An arginine on a target helix stands out at this site: the starting nanobody meets it with a phenylalanine and a serine from CDR1 and an aspartate from CDR3. The target is a helix-turn-helix DNA binding domain protein from Emalynvirus, possibly just one domain of it.

Target sequence: MEERTRAHTILREAFSATPHDISAYDLYDLVVNRRGISETTYRKAKKDMCLKSYRVGKKWYIKNPEKNIVTSLEDDIEKALIPLARGVEWEDFLSATKIALKRVRAL

Starting nanobody: QVQLVESGGGLVQAGGSLRLSCAASGFISSSSHDAWYRQAPGKEREWVAAILGSEGSTKYADSVKGRFTISRDNAKNTVYLQMNSLKPEDTAVYYCYVVDTGSYWGQGTQVTVSA

Computed backbone of the complex, before any changes:
């Protein structure tokens, strides 16, 4: 349980470096590889803190659990696009998005 | 145990540039999560920029986007903040924050931008 408490502390420290989301690779590398937390304990600590993951293209991200961040228009747009991009080839998604933006501008 | 020392602050005229450095006393891995915060007198500490992990993803507060650039030189154990087109509202004590073997704060360096 001491390692698990340490893992929670390390996760909070990592998310204090930025109000933004952190890539799953970078978070894993910091917590497991750099700080020496076992993969099992890391997985449990993420579950304890209810950390949510999502994918953009080929990269996975962990949502910053802090909700005090004032989001920019760009952040709001990105958040809306993520579920639509899931499982779609990047070029197809880009093409469709360009068409949709043209239609929105015409309103 | 790692200690962080900021340098490069000072007095500069509006429109000028400064480069802040944050040198670590010990080894900091290429996987570190590094940030700059600032605090003006009587105000809460404010996040400015971050460079995250081995991918080196950079993020900026809206108030500094396009003017400030965070970078890292792993060989020198040093994080930089290049500040261009400085404004009087950028006046603050700037702190570096590094998460690696532990989490560490620097002592701060004063930046003063005169009109």
């Amino acid at each position: 349980m001491e390692e698990r408490t340490r893992a929670h502390t390390i996760l909070r420290e990592a998310f204090s470096a930025t109000p933004h989301d952190i890539s799953a690779y970078d978070l894993y590398d910091l917590v497991v590889n750099r700080r020496g937390i076992s993969e099992t304990t890391y997985r449990k600590a993420k579950k304890d803190m209810c950390l949510k993951s999502y994918r953009v293209g080929k990269k996975w991200y962990i949502k910053n659990p802090e909700k005090n961040i004032v989001t920019s228009l760009e952040d709001d747009i990105e958040k809306a696009l993520i579920p639509l991009a899931r499982g779609v080839e990047w070029e197809d998604f880009l093409s469709a998005t360009k068409i949709a933006l043209k239609r929105v501008r015409a309103l | 145990q790692v200690q962080l020392v900021e340098s490069g602050g000072g007095l500069v005229q509006a429109g000028g540039s400064l480069r802040l450095s944050c040198a670590a006393s010990g080894f900091i891995s290429s996987s570190s999560h590094d940030a700059w915060y600032r605090q003006a007198p009587g105000k809460e500490r404010e996040w400015v920029a971050a460079i995250l992990g081995s991918e080196g993803s950079t993020k900026y507060a809206d108030s500094v986007k396009g003017r400030f650039t965070i970078s890292r030189d792993n060989a020198k154990n040093t994080v930089y903040l290049q500040m261009n087109s400085l404004k009087p509202e950028d006046t603050a004590v700037y702190y570096c924050y590094v998460v690696d073997t532990g989490s560490y704060w620097g002592q701060g360096t004063q930046v003063t931008v005169s009109a």

Residues are numbered sequentially along each chain, not by an antibody scheme. All structures here are computed, and every gain or loss in binding is a prediction rather than a measurement. Each candidate is made from the reference, the best design so far, and compared with it.

## Candidate 1: Asp100 in CDR3

D100S is predicted to impair binding severely. The binder's Asp100 forms a salt bridge with target Arg34, and its backbone hydrogen-bonds to target Arg35. With serine, the nanobody has no reliable placement on the target. Serine keeps the backbone groups but lacks the charge, so losing the salt bridge is the likely cause.

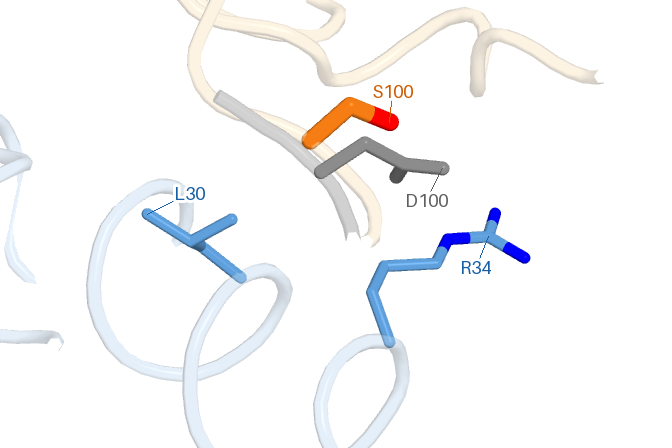
D100S is shown with the old side chain in gray, the new one in orange, and target Leu30 and Arg34 in blue. Each close-up shows one of several predicted models, with close polar atoms joined by dashes; a bond that most other predictions lack is treated as absent in the text.

## Candidate 2: Gly53 in CDR2

The change G53A is predicted to impair binding greatly. The binder's Gly53 only grazes target Asp26, and the alanine variant yields no trustworthy complex. So faint a contact does not explain the result, though the loop may need glycine's small size or backbone freedom.

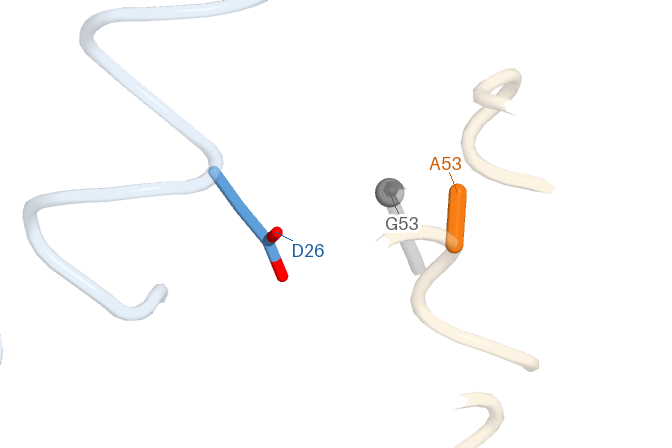
G53A is shown beside target Asp26.

## Candidate 3: Tyr97 in CDR3

A large loss of binding is predicted for Y97P. The binder's Tyr97 lies against target Ser16 and Ala17 and hydrogen-bonds to the backbone of target Glu13. With proline, the binding geometry becomes uncertain. Proline supplies neither the aromatic ring nor the hydroxyl, and it may also distort the binder's backbone.

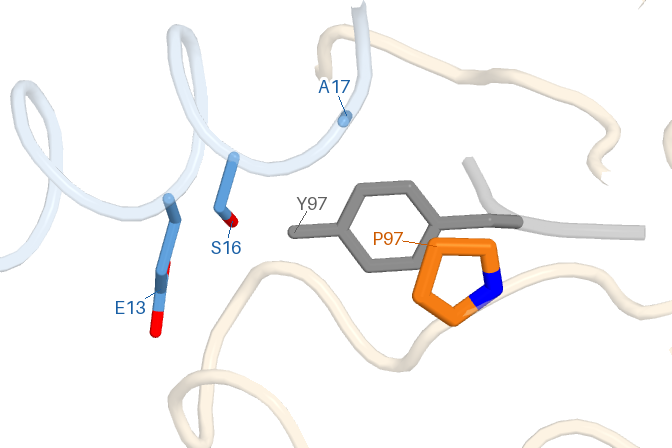
Y97P appears with target Glu13, Ser16 and Ala17.

## Candidate 4: Leu52 in CDR2

L52Y is predicted to impair binding sharply. The binder's Leu52 rests against target Thr18, in a loop, whereas the tyrosine variant cannot be positioned with confidence. A long, rigid ring with a polar tip may fit poorly in a space that accommodates leucine.

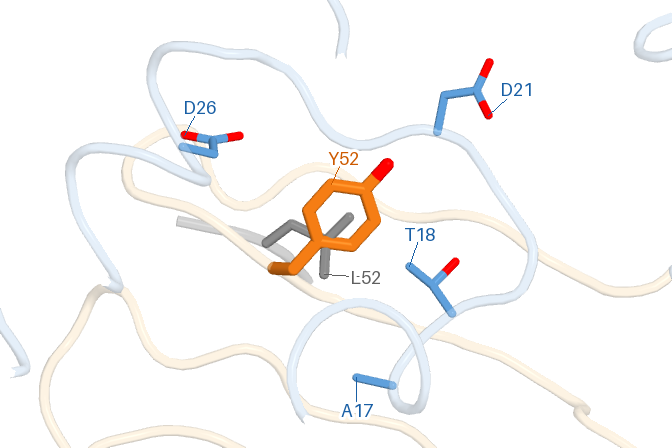
L52Y is drawn among target Ala17, Thr18, Asp21 and Asp26.

## Candidate 5: lysine at 97

With Y97K, predicted binding is much impaired. No dependable arrangement replaces the tyrosine's contacts with target Glu13, Ser16 and Ala17. Lysine could in principle pair with the glutamate, but the original hydrogen bond goes to that residue's backbone, and a flexible chain probably substitutes poorly for a flat ring.

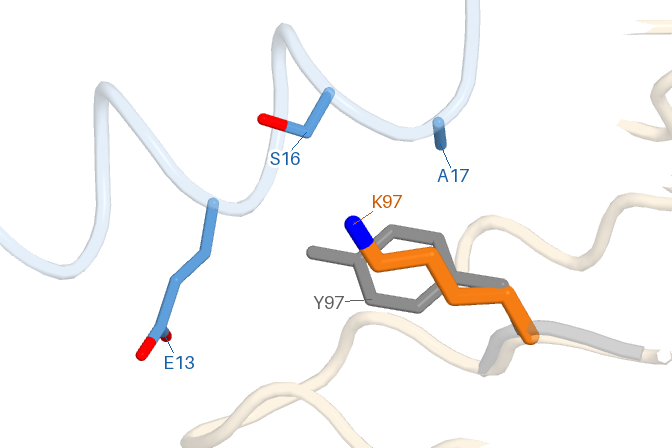
Y97K is laid onto the earlier design's pose, with target Glu13, Ser16 and Ala17.

## Candidate 6: valine at 97

Y97V is predicted to impair binding heavily, and the modelled complex is too uncertain to read. Valine is hydrophobic but short, so it presumably cannot both cover target Ser16 and Ala17 and reach toward Glu13. Its side chain also has no way to make a hydrogen bond.

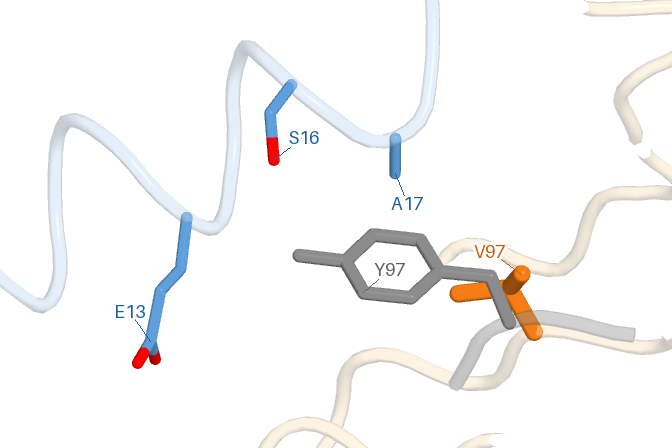
Y97V is shown with target Glu13, Ser16 and Ala17.

## Candidate 7: Ser103 in CDR3

S103A is predicted to improve binding greatly. The binder's Ser103 touches target Glu13 and hydrogen-bonds to it; alanine keeps the contact without the bond. Elsewhere, binder Glu55 comes to rest against target Asp26.

An interface hydrogen bond must repay the cost of taking its partners out of water. This one may not, leaving a plain methyl group as the better neighbour. S103A is carried forward in the new reference.

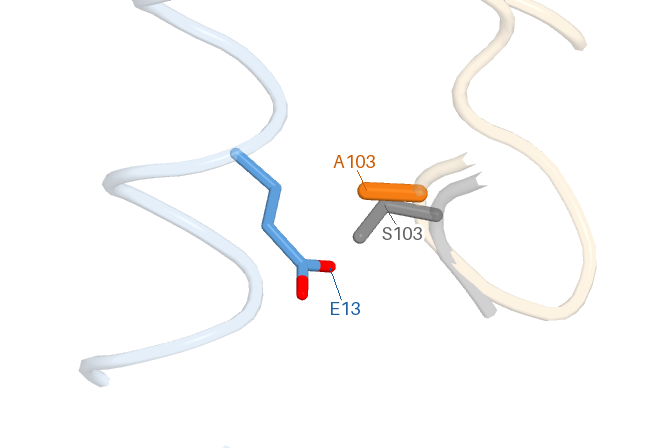
S103A appears beside target Glu13.

## Candidate 8: glutamate at 52

The prediction for L52E is that binding is severely impaired. Leucine's contact with target Thr18 gives way to a complex with no well-defined geometry. A likely reason is that a charge now occupies a nonpolar contact, on a part of the target that already carries the acidic Asp21 and Asp26.

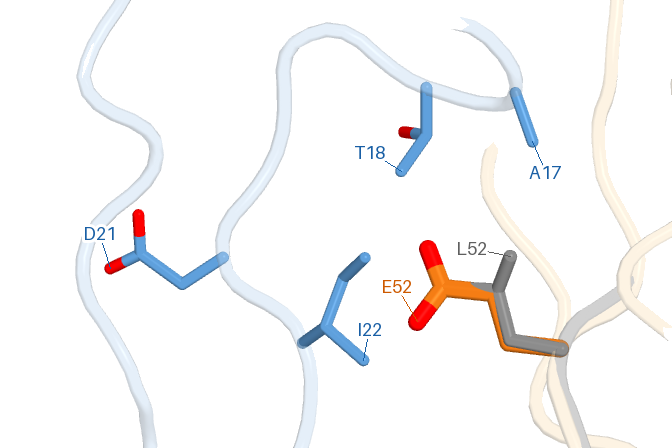
L52E is overlaid on the earlier design's pose, with target Ala17, Thr18, Asp21 and Ile22.

## Candidate 9: Glu55 in CDR2

E55S is predicted to improve binding. The binder's Glu55 makes a salt bridge with the target's Lys59, but it also sits against target Asp26, a like charge. Serine gives up the salt bridge and hydrogen-bonds to Asp26. Turning a repulsion into a hydrogen bond apparently outweighs the lost ion pair. The reference now carries E55S/S103A.

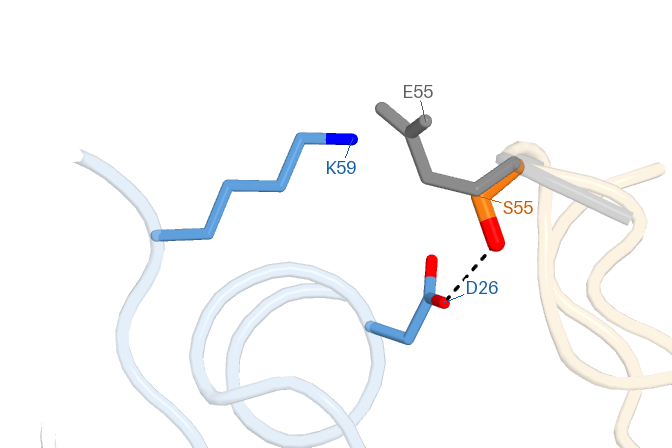
E55S is shown with the target's Asp26 and Lys59.

## Candidate 10: aspartate at 97

Y97D is predicted to impair binding by a wide margin. Where tyrosine spans target Glu13, Ser16 and Ala17, aspartate leaves no credible placement. It is short, normally cannot donate a side-chain hydrogen bond, and would bring negative charge near Glu13, any of which could contribute.

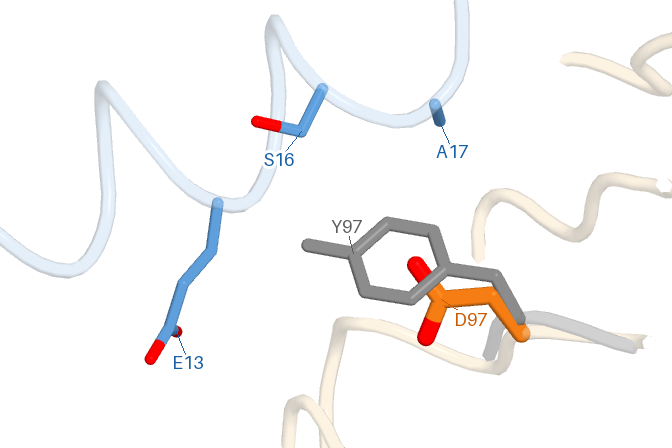
Y97D is laid onto the earlier design's pose, beside target Glu13, Ser16 and Ala17.

## Candidate 11: phenylalanine at 52

The change L52F is predicted to impair binding. Phenylalanine keeps leucine's contact with target Thr18 and extends to Ile22 and Asp26, while binder Ser55 gains a contact with target Tyr25. The added contacts do not explain the loss, although the ring may crowd the site or shield Asp26 from water. Touching more of the target need not mean fitting it better.

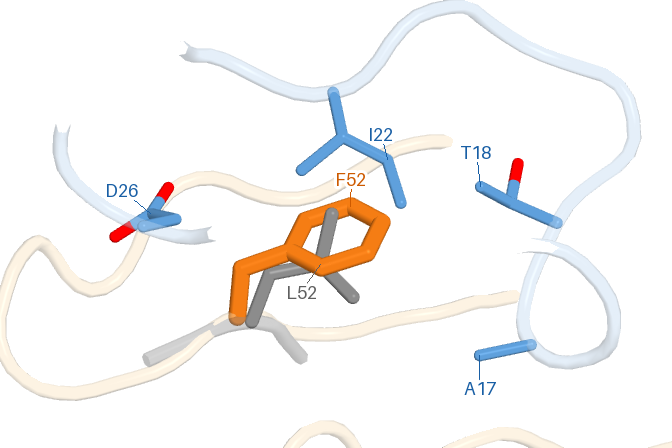
L52F is drawn among target Ala17, Thr18, Ile22 and Asp26.

## Candidate 12: Ala35 in CDR1

Predicted binding is greatly impaired by A35I. The binder's Ala35 meets target Ala17, and the isoleucine variant cannot be placed reliably. Facing alanines let protein surfaces approach closely, so a larger, branched side chain probably holds them apart.

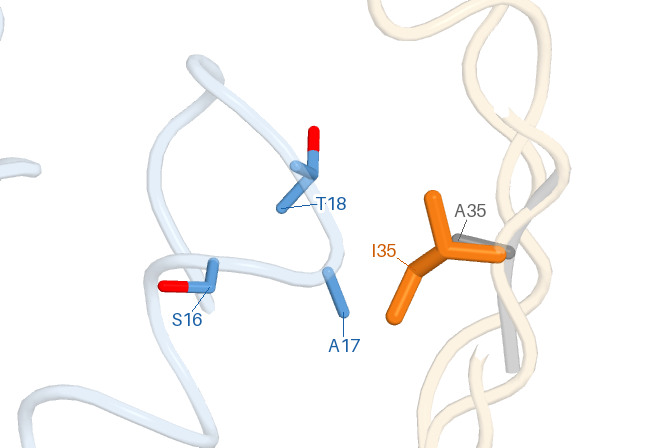
A35I is overlaid on the earlier design's pose, with target Ser16, Ala17 and Thr18.

## Candidate 13: Ser31 in CDR1

S31A is predicted to leave binding essentially unchanged. The binder's Ser31 hydrogen-bonds to target Asp29, whereas alanine only brushes Asp29, Leu30 and Arg34. Binder His33 also loses its packing against target Asp26. The serine's bond seems to add little overall, perhaps because water serves the aspartate equally well. The reference keeps Ser31.

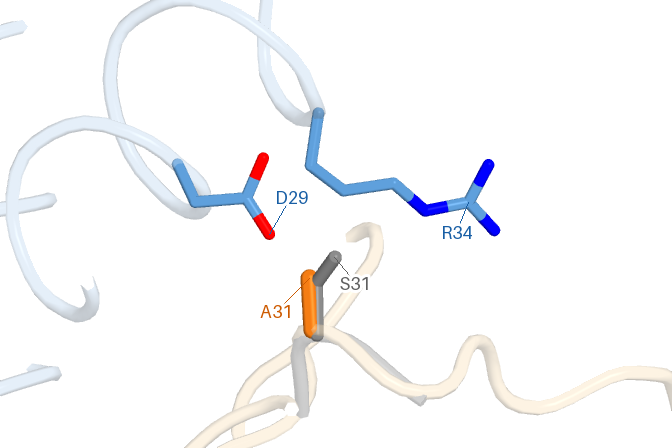
S31A appears with target Asp29 and Arg34.

## Candidate 14: Gly102 in CDR3

G102R is predicted to impair binding. The backbone of binder Gly102 hydrogen-bonds to target Arg35. Arginine loses that bond and makes only glancing contact with target Glu13 and Arg35, forming no salt bridge to the glutamate. Its bulk may shift the loop, and its charge may be unwelcome near Arg35.

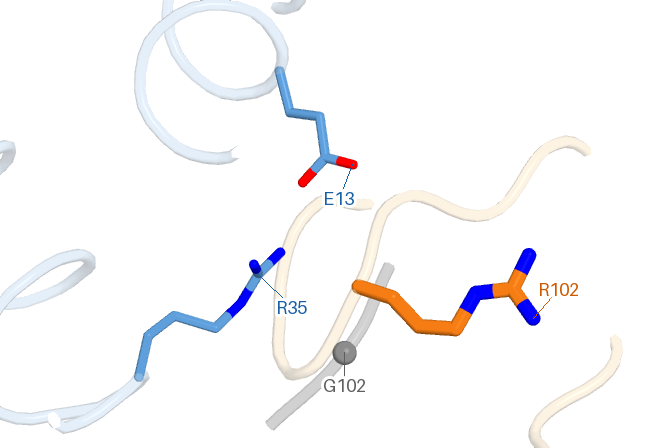
G102R is shown with target Glu13 and Arg35.

## Candidate 15: methionine at 53

For G53M, the prediction is strongly impaired binding. Glycine's faint contact with target Asp26 is replaced by an arrangement too uncertain to interpret. Since alanine and methionine both fare so badly, the position may have no room for a side chain, or may need a backbone shape that glycine adopts most easily.

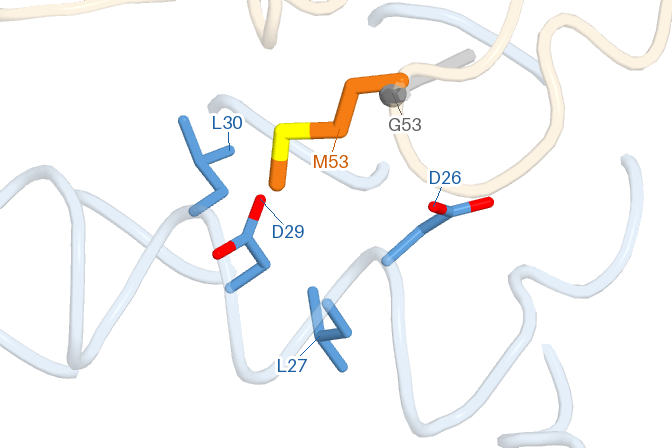
G53M is laid onto the earlier design's pose, with target Asp26, Leu27, Asp29 and Leu30.

## Candidate 16: His33 in CDR1

H33F is predicted to improve binding. In the reference, binder His33 lies against target Ile22, Asp26 and Leu30 and hydrogen-bonds to the backbone of Asp26. Phenylalanine gives up the bond, keeps those neighbours, and also reaches target Ala14, Ala17 and Leu27.

This patch is mostly hydrophobic, so a nonpolar ring plausibly suits it better than histidine's polar one. H33F joins the reference.

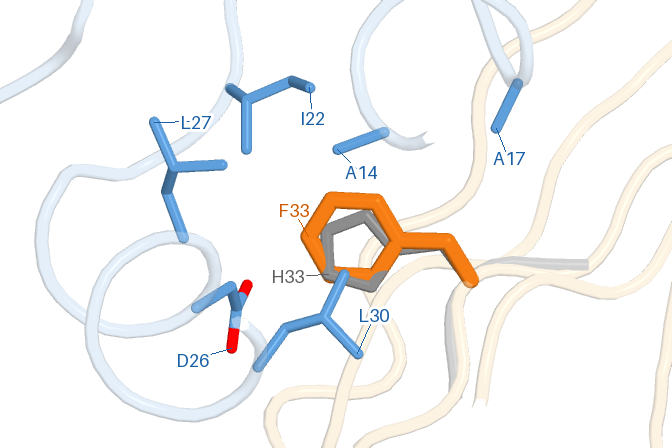
H33F is drawn among target Ala14, Ala17, Ile22, Asp26, Leu27 and Leu30.

## Candidate 17: phenylalanine at 97

Y97F is predicted to impair binding severely. Phenylalanine retains the ring that meets target Ser16 and Ala17 and lacks only the hydroxyl that bonds to the backbone of target Glu13, yet no reliable complex emerges. This change isolates the hydroxyl, and suggests that its loss also contributes to the results with proline, lysine, valine and aspartate.

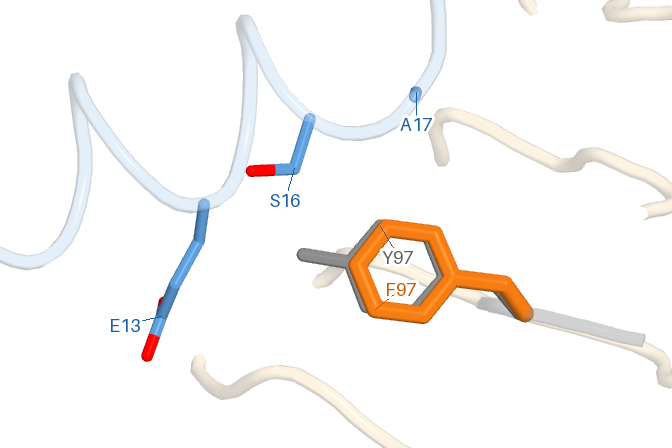
Y97F is overlaid on the earlier design's pose, with target Glu13, Ser16 and Ala17.

## What the target wants

The best design overall is H33F/E55S/S103A. It is predicted to bind far better than the starting nanobody, and its interface is modelled with confidence.

Final sequence: QVQLVESGGGLVQAGGSLRLSCAASGFISSSSFDAWYRQAPGKEREWVAAILGSSGSTKYADSVKGRFTISRDNAKNTVYLQMNSLKPEDTAVYYCYVVDTGAYWGQGTQVTVSA

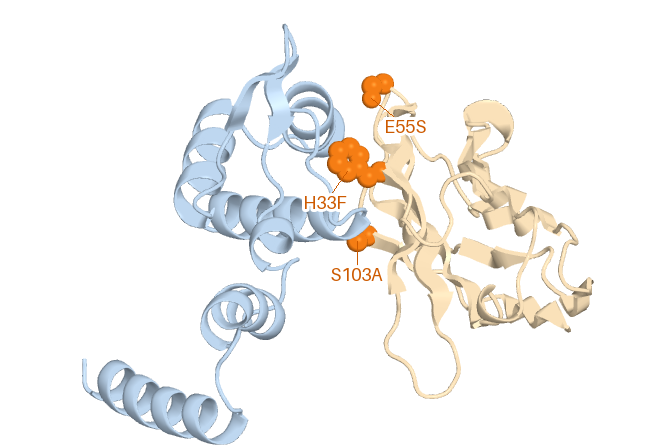
The whole final complex shows the target in pale blue, the binder in pale orange, and the H33F/E55S/S103A side chains as orange spheres.

The predictions favor a closely fitted nonpolar centre. On the binder, that means phenylalanine at 33 for the patch around target Ile22, Leu27 and Leu30, a small alanine at 35 opposite target Ala17, and leucine at 52 against target Thr18. The binder's framework residues Tyr37 and Trp47 hydrogen-bond to the target backbone at Ser16 and Ala17 respectively, though no candidate tests them.

Around this centre, the favored binder keeps Tyr97 with its hydroxyl, a negative charge at 100 for target Arg34, and glycine at 53 and 102, with the backbone of residues 100 to 102 engaging target Arg35. Hydrogen bonds appear to differ widely in value: serine is preferred to glutamate at binder position 55, facing target Asp26, but does about as well as alanine at 31 and far worse than alanine at 103.

The predictions argue against acidic side chains at binder positions 52 and 55, aromatic rings at 52, added bulk at 35, 53 and 102, and every tested replacement for Tyr97 or Asp100.